Designing a minibinder against a riboflavin kinase-like protein

The binder covers a mixed surface on its target, a metazoan riboflavin kinase-like protein: a helix face rich in leucine and isoleucine, neighbouring strands with polar and charged side chains, and the surrounding loops. The binder is a helical protein of 79 residues, and its fifth helix lies against the target's helix and strands.

Target sequence: MATTPDTAKPPTKPLSLPLYVRGTVVKGLGRGNKDLGIPTANLDDGAIASLPSDFDNGIYYGWASVDRTDVHKMVMSVGYNPHYGNRKKSMEAHLIHEFPEDFYGSELSIVVVDFLRDEKSFPSLEALIAAIHADINGASINLDRNDKYLKIKQSPFFQRETTKEEEGTTDAVPAST

Starting binder: MKKEFIKFVEKLFEFFKKRKDHDKEDLDELIEFAEKNGIYDIFKKFLTDEEIEEMLEDPEGFQRFLTRLIIFLIFDLNQ

Backbone model:
Amino acid sequence: MATTPDTAKPPTKPLSLPLYVRGTVVKGLGRGNKDLGIPTANLDDGAIASLPSDFDNGIYYGWASVDRTDVHKMVMSVGYNPHYGNRKKSMEAHLIHEFPEDFYGSELSIVVVDFLRDEKSFPSLEALIAAIHADINGASINLDRNDKYLKIKQSPFFQRETTKEEEGTTDAVPAST
Amino acid sequence: MKKEFIKFVEKLFEFFKKRKDHDKEDLDELIEFAEKNGIYDIFKKFLTDEEIEEMLEDPEGFQRFLTRLIIFLIFDLNQ
């Protein structure tokens, strides 16, 4: 467990940031209902199992890409989900981009660049909404204004083998899409 | 976000403020409100019947679900 109850100290950055993670998009909310599911960019269990053991729960941000197309800003919630087995972490990435269709089964590439805050309980819906808007706004500002983070947006990690690789003829020649 | 959905979520917050002391009668009233206003049908688009039940019986689970849903809705509405 990344944090114990009620740790009030200012958050410390996990040792492994920036963290590069790749996995498959699975259904988030409504996962147990075959007819419904909210198209969130949840990572599969294999990707979650690859996290460093000291990756604390909380709200993070960074960059994400579906199928190594455009790179979008992302806010990520990391925590335990009681419905899905109590002790397994969940990573739910929320891309700041409107997708016309769901992309279950697509590849999700994520670079988590920074930690925003610990998990919190809120006394009201108004307080929760305000906190989430602050998270999104703060993440967006930091991503747009930090040269180190902007450089990560251009990382080969997000590129298909045929575009930004050292040109010359790597084995990535047949990459379409 | 629709006003009726927001009002229902606010009623859920009030219900879960009593998380250790909430009354089953209060739960039934909340469900009846959601059914009469078509809100329950909205939740069923996102959650299975089992997930709804778990949410209503687990205050910490409710906060996590709501955080996830509100983040999703804010991102969807902003883009």

All structures and effects on binding here are computational judgements, not measurements. Each design mutates the working design, meaning the best binder so far, and mutations always refer to binder residues.

Design 1. G61V is a predicted improvement on the starting binder. Glycine in helix 5 only grazes the target's P82, whereas valine packs against it, plausibly by giving the proline ring a nonpolar surface to rest on. The binder's E54 also reaches that proline, and its I6 meets the target's L125. G61V is carried forward.

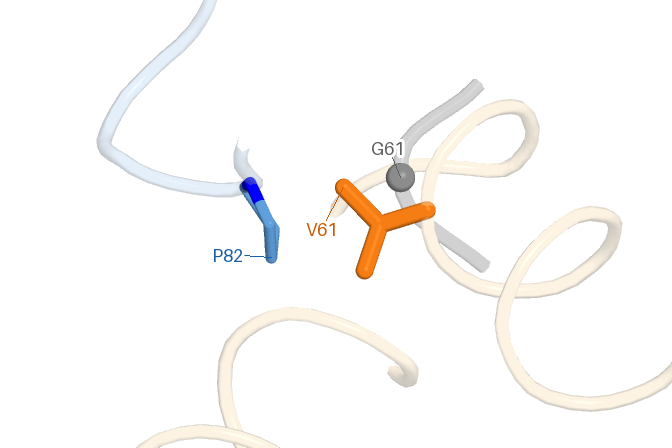
G61V beside the target's P82, with the old residue in gray, the new one in orange and the target in blue. Each close-up shows one of several predicted models, with close polar atoms joined by dashes; some don't hold up in repeat predictions, and the text doesn't count them.

Design 2. With I71A+D76M in place, predicted binding is far weaker than for the working design. In helix 5, I71 sits against the target's H94 and I132, while D76 has no steady partner. The mutant cannot be placed confidently, so its contacts are unknown. Losing the isoleucine's bulk is a plausible cause, though methionine may contribute. Both mutations are dropped.

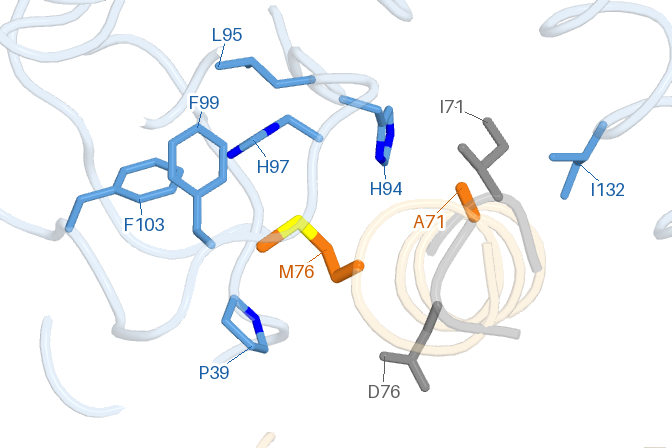
I71A+D76M, with target residues including P39, H94, H97, F99 and I132.

Design 3. With K17V+I71V, the binder likely ranks below the working design, so neither mutation is kept. K17 in helix 1 only brushes the target's P123, and again the mutant has no reliable pose. Valine is just one carbon smaller than isoleucine, which hints that position 71 needs a close fit against the target's H94 and I132, although K17V could share the blame.

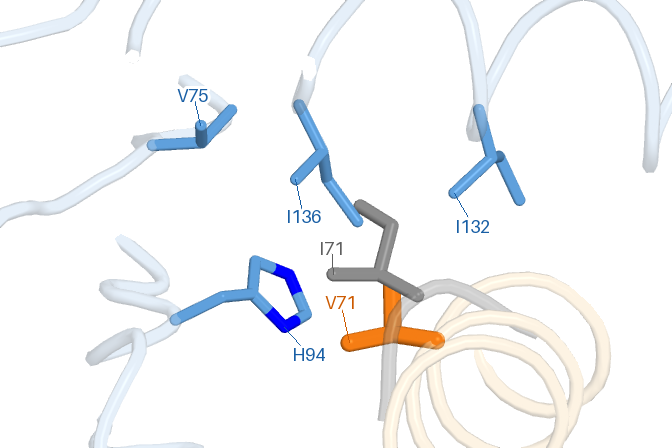
I71V among the target's V75, H94, I132 and I136.

Design 4. T48F+F75I pushes predicted binding upward. At loop position 48, threonine hardly reaches the target's R31, but phenylalanine lies along the target's K27, G28 and L29. Position 75 in helix 5 still meets the target's I96 and I136. The binder shifts, and its E10 replaces its I6 against the target's L125. An aromatic ring may suit the exposed backbone around a glycine, but the gain belongs to the pair, and both are kept.

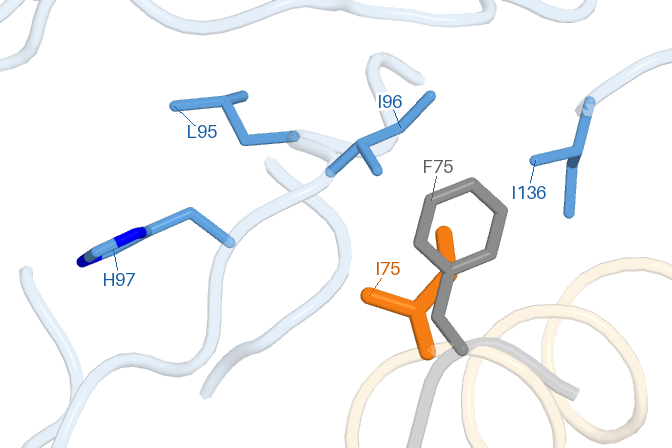
F75I with the target's L95, I96, H97 and I136.

Design 5. E50D+D76K is a computed improvement on the working design. Loop position 50 gives up a faint contact with the target's H83. In helix 5, D76 rests on the target's P39, whereas K76 forms a salt bridge with the target's E98 and a hydrogen bond to the backbone of F99. Charge complementarity is a reasonable explanation, though the binder's K17 also gains a hydrogen bond to the target's P123 backbone. Both mutations go forward.

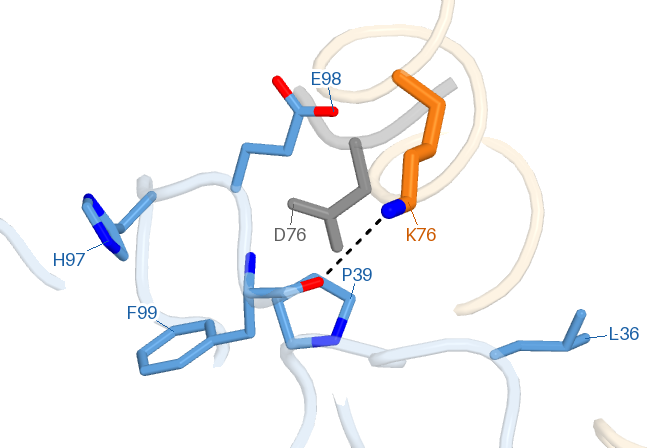
D76K with the target's L36, P39, H97, E98 and F99.

Design 6. With V9L+E54Y in place, modelled binding is about the same as for the working design. Leucine in helix 1 meets the target's L125 just as valine does. In helix 4, tyrosine trades glutamate's contact with the target's P82 for one with H83, and the binder's D58 also leaves that proline. The larger side chains seem to rearrange packing without improving it, and neither is adopted.

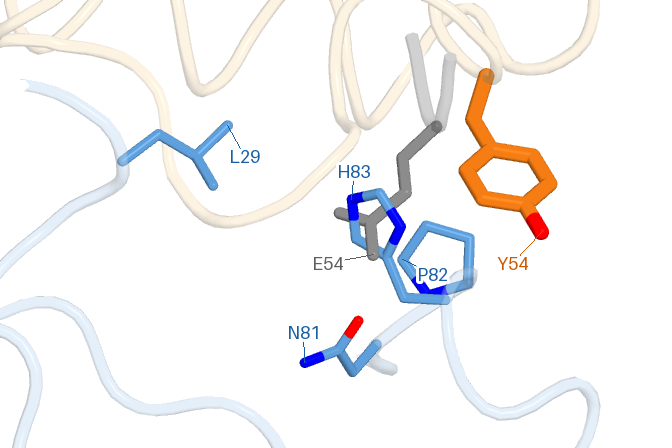
E54Y with the target's L29, N81, P82 and H83.

Design 7. With F48D, the binder is expected to rank below the working design. Phenylalanine now lies against the target's G28 and N42, while aspartate only skims R31. Contacts gained along helix 5 apparently do not compensate. This lone mutation suggests that the ring's packing is worth more than a negative charge near that arginine, and F48 stays.

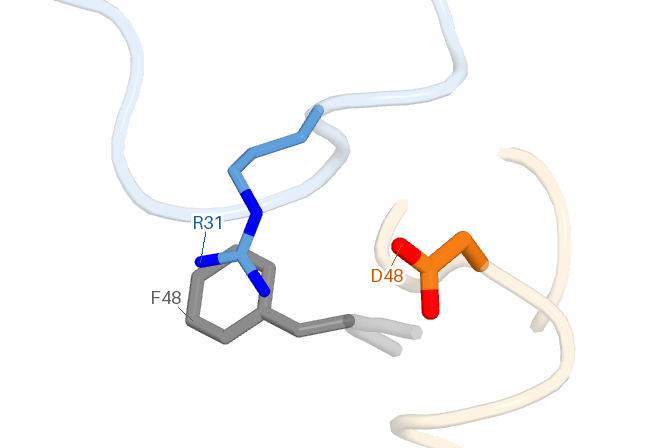
F48D near the target's R31, with the old binder laid onto the new pose.

Design 8. I42W+F46I pushes predicted binding sharply downward. Both positions are in helix 3. Tryptophan turns a marginal contact with the target's L36 into firm packing, but position 46 loses the target's I38 and only grazes L36. The binder moves, and its F48 comes away from the target's G28 and N42. Added bulk at 42, the missing ring at 46 or both may unseat this region. The pair is discarded.

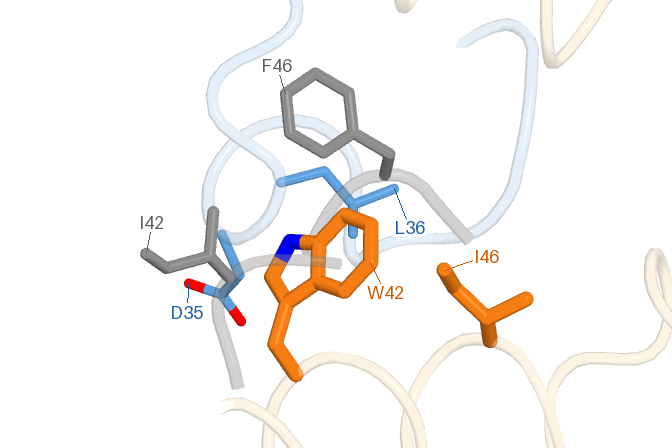
I42W+F46I near the target's D35 and L36, with the old binder laid onto the new pose.

Design 9. D49E+L66I brings no predicted change from the working design. Loop residue D49 lightly touches the target's L29 and R31, and glutamate finds no lasting partner. At position 66 in helix 5, isoleucine packs against the target's L128 as leucine does, suggesting that either shape serves. The working design stays as it is.

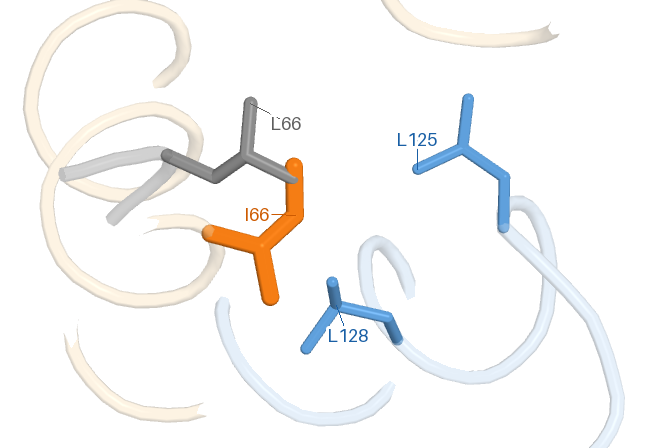
L66I beside the target's L125 and L128.

Design 10. With F48A+F72L in place, computed binding is far weaker than for the working design. Alanine loses the ring's contacts with the target's G28 and N42. In helix 5, F72 spans the target's L36, I38 and P39, while leucine reaches only I38. The pose shifts, and new hydrogen bonds from the binder's R64 to the target's S77 and S90 seem a poor exchange for the aromatic packing. Both phenylalanines are retained.

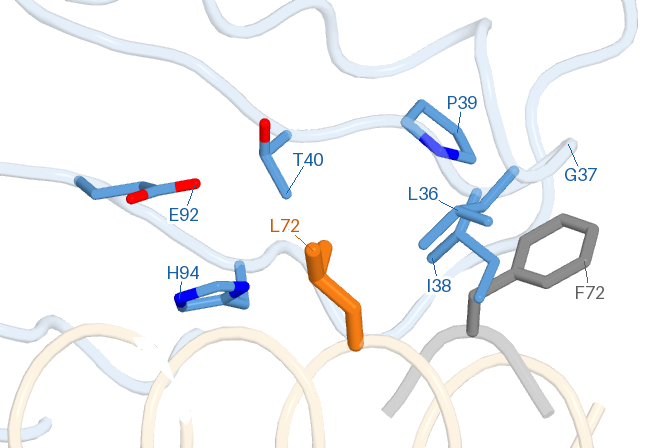
F72L with target residues including L36, I38, P39 and T40.

Design 11. With F13L, the binder likely falls below the working design. Phenylalanine in helix 1 covers the target's P123, S124 and L125, but leucine holds only L125. The binder shifts, and its K17 loses the hydrogen bond to the target's P123 backbone. The ring's breadth appears to matter beyond simple hydrophobicity, so F13 remains.

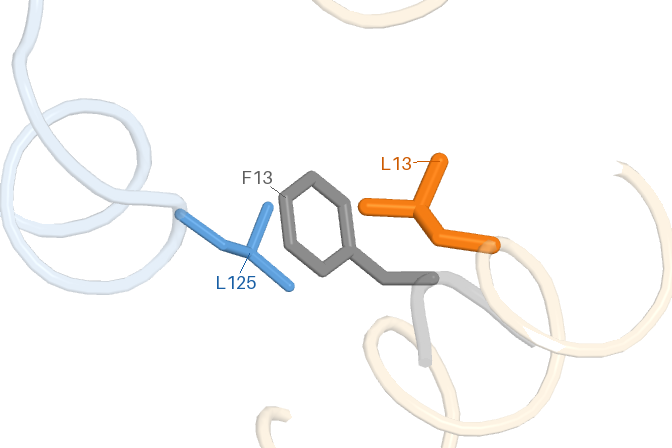
F13L beside the target's L125, with the old binder laid onto the new pose.

Design 12. E57K moves predicted binding downward and is not kept. Glutamate in helix 4 rests against the target's P82, whereas lysine makes no steady contact, and the binder's neighbouring D58 leaves the proline too. The lost packing may explain the result. Glutamate has no salt bridge with the target here, so the contacts do not show whether charge itself matters.

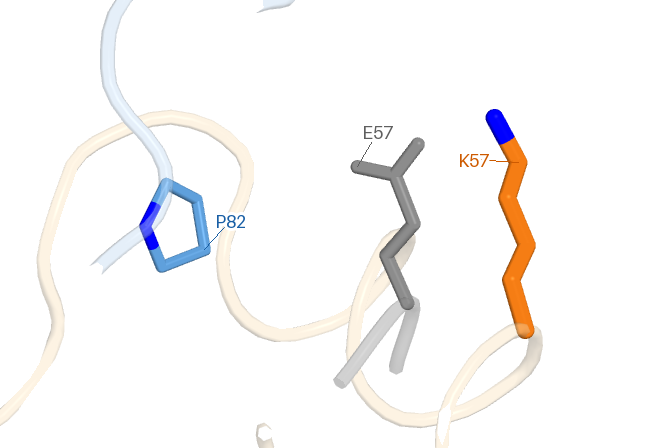
E57K beside the target's P82.

Design 13. E10M+F46K is a predicted regression from the working design. Methionine in helix 1 preserves glutamate's contact with the target's L125, but lysine at 46 loses the target's I38. The binder settles differently, with its F43 taking over that contact. As in design 8, removing the ring at 46 accompanies a shifted pose, though neither design isolates it. Both mutations are set aside.

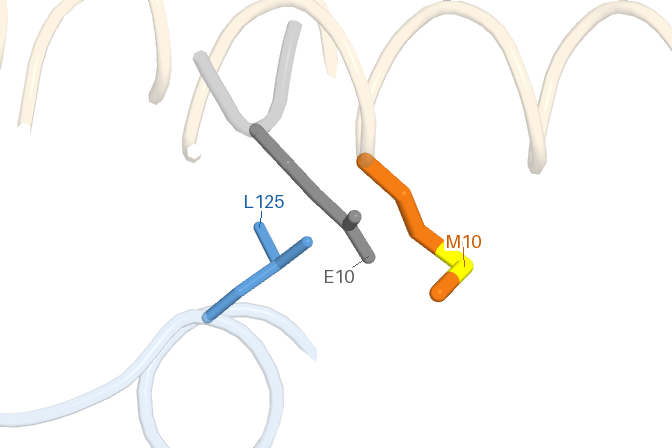
E10M beside the target's L125.

Design 14. With T67L+I74Q in place, binding is predicted to be far weaker than for the working design. In helix 5, leucine adds the target's H94 to threonine's contact with I132. Glutamine replaces packing against the target's H133 with a hydrogen bond and also touches I136. However, the binder's I70 and I71 lose the target's L128 and I132, respectively. Leucine may crowd its neighbours, or burying a polar amide may cost more than its hydrogen bond repays. Neither is kept.

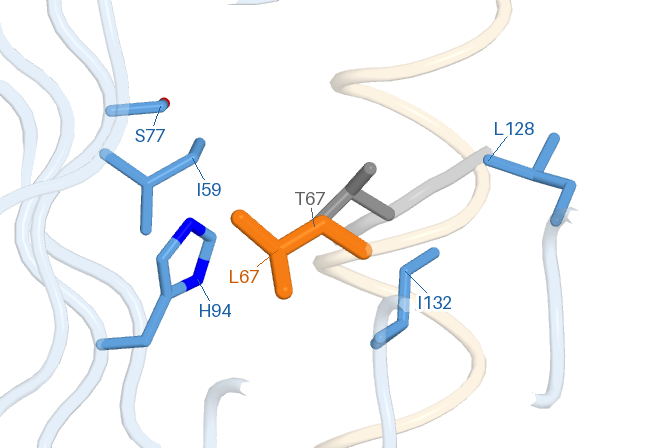
T67L among the target's I59, S77, H94, L128 and I132.

Design 15. With I6L+E54Q, the binder likely ranks above the working design. Position 6 in helix 1 has no steady target contact before or after. Glutamine at 54 keeps glutamate's packing against the target's P82, adds N81 and forms a hydrogen bond to the P82 backbone. An amide can donate to a backbone carbonyl where a carboxylate cannot, which may explain the gain, although I6L could act indirectly. The binder's K45, L47 and F48 also gain contacts with the target's Y104, L29 and V26, respectively. Both mutations are carried forward.

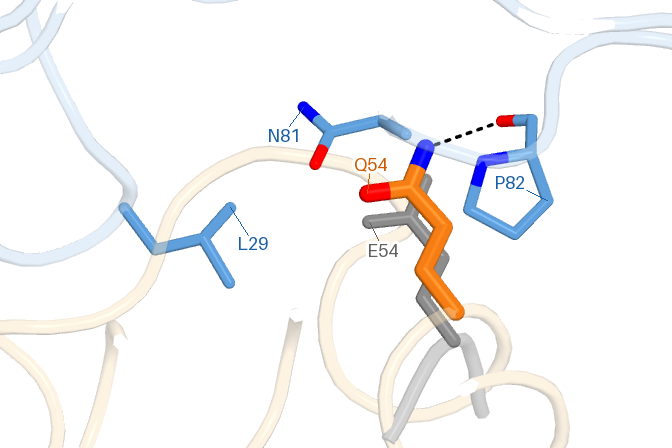
E54Q with the target's L29, N81 and P82.

Design 16. D41E+L66I leaves predicted binding basically where it is. In helix 3, aspartate has no stable partner, and the longer glutamate only just reaches the target's R31. Position 66 again meets the target's L128 with either side chain, consistent with design 9. Neither mutation is adopted.

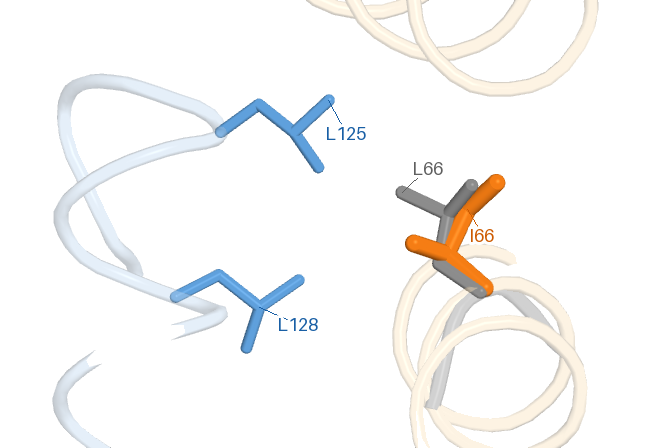
L66I with the target's L125 and L128.

The best binder overall is design 15, which carries I6L+T48F+E50D+E54Q+G61V+F75I+D76K. It is predicted to bind far better than the start, with moderate confidence in the modelled interface.

Final binder: MKKEFLKFVEKLFEFFKKRKDHDKEDLDELIEFAEKNGIYDIFKKFLFDDEIEQMLEDPEVFQRFLTRLIIFLIIKLNQ

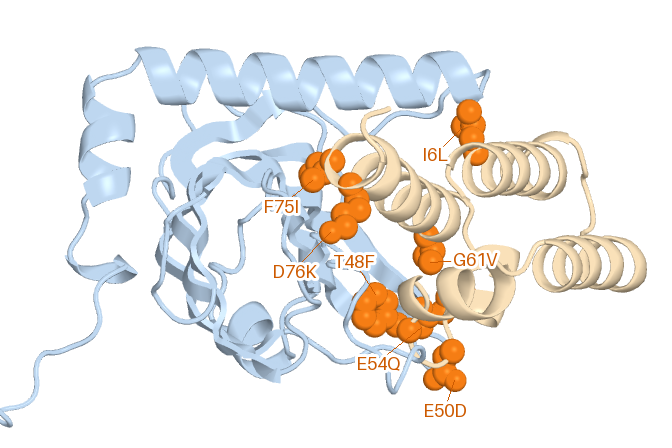
The whole final complex, with the target in pale blue, the binder in pale orange and the side chains that differ from the start as orange spheres.

The predictions favor a binder built around a largely nonpolar face on helix 5. Its L66, I70, I71 and I74 together cover the target's L128, I129, I132 and I136, while its R68 pairs with the target's E92. Position 66 accepts leucine or isoleucine, and valine does better than glycine at 61. Around this core, the models prefer aromatic rings against the target's loops: F13 near the target's S124 and L125, F48 over its V26 to G28, and F46 and F72 against its I38. Single mutations support the rings at 13 and 48, while the evidence at 46 and 72 comes from pairs.

At the edges, the favored polar residues have specific partners: lysine at 76 for the target's E98, and glutamine at 54 for its P82 backbone, though each arrives with another mutation. The predictions argue against replacing the rings at 13, 46, 48 and 72 with smaller or charged side chains, and against lysine at 57. With less certainty about the individual cause, they also discourage shrinking I71 or combining a bulkier residue at 67 with a polar one at 74.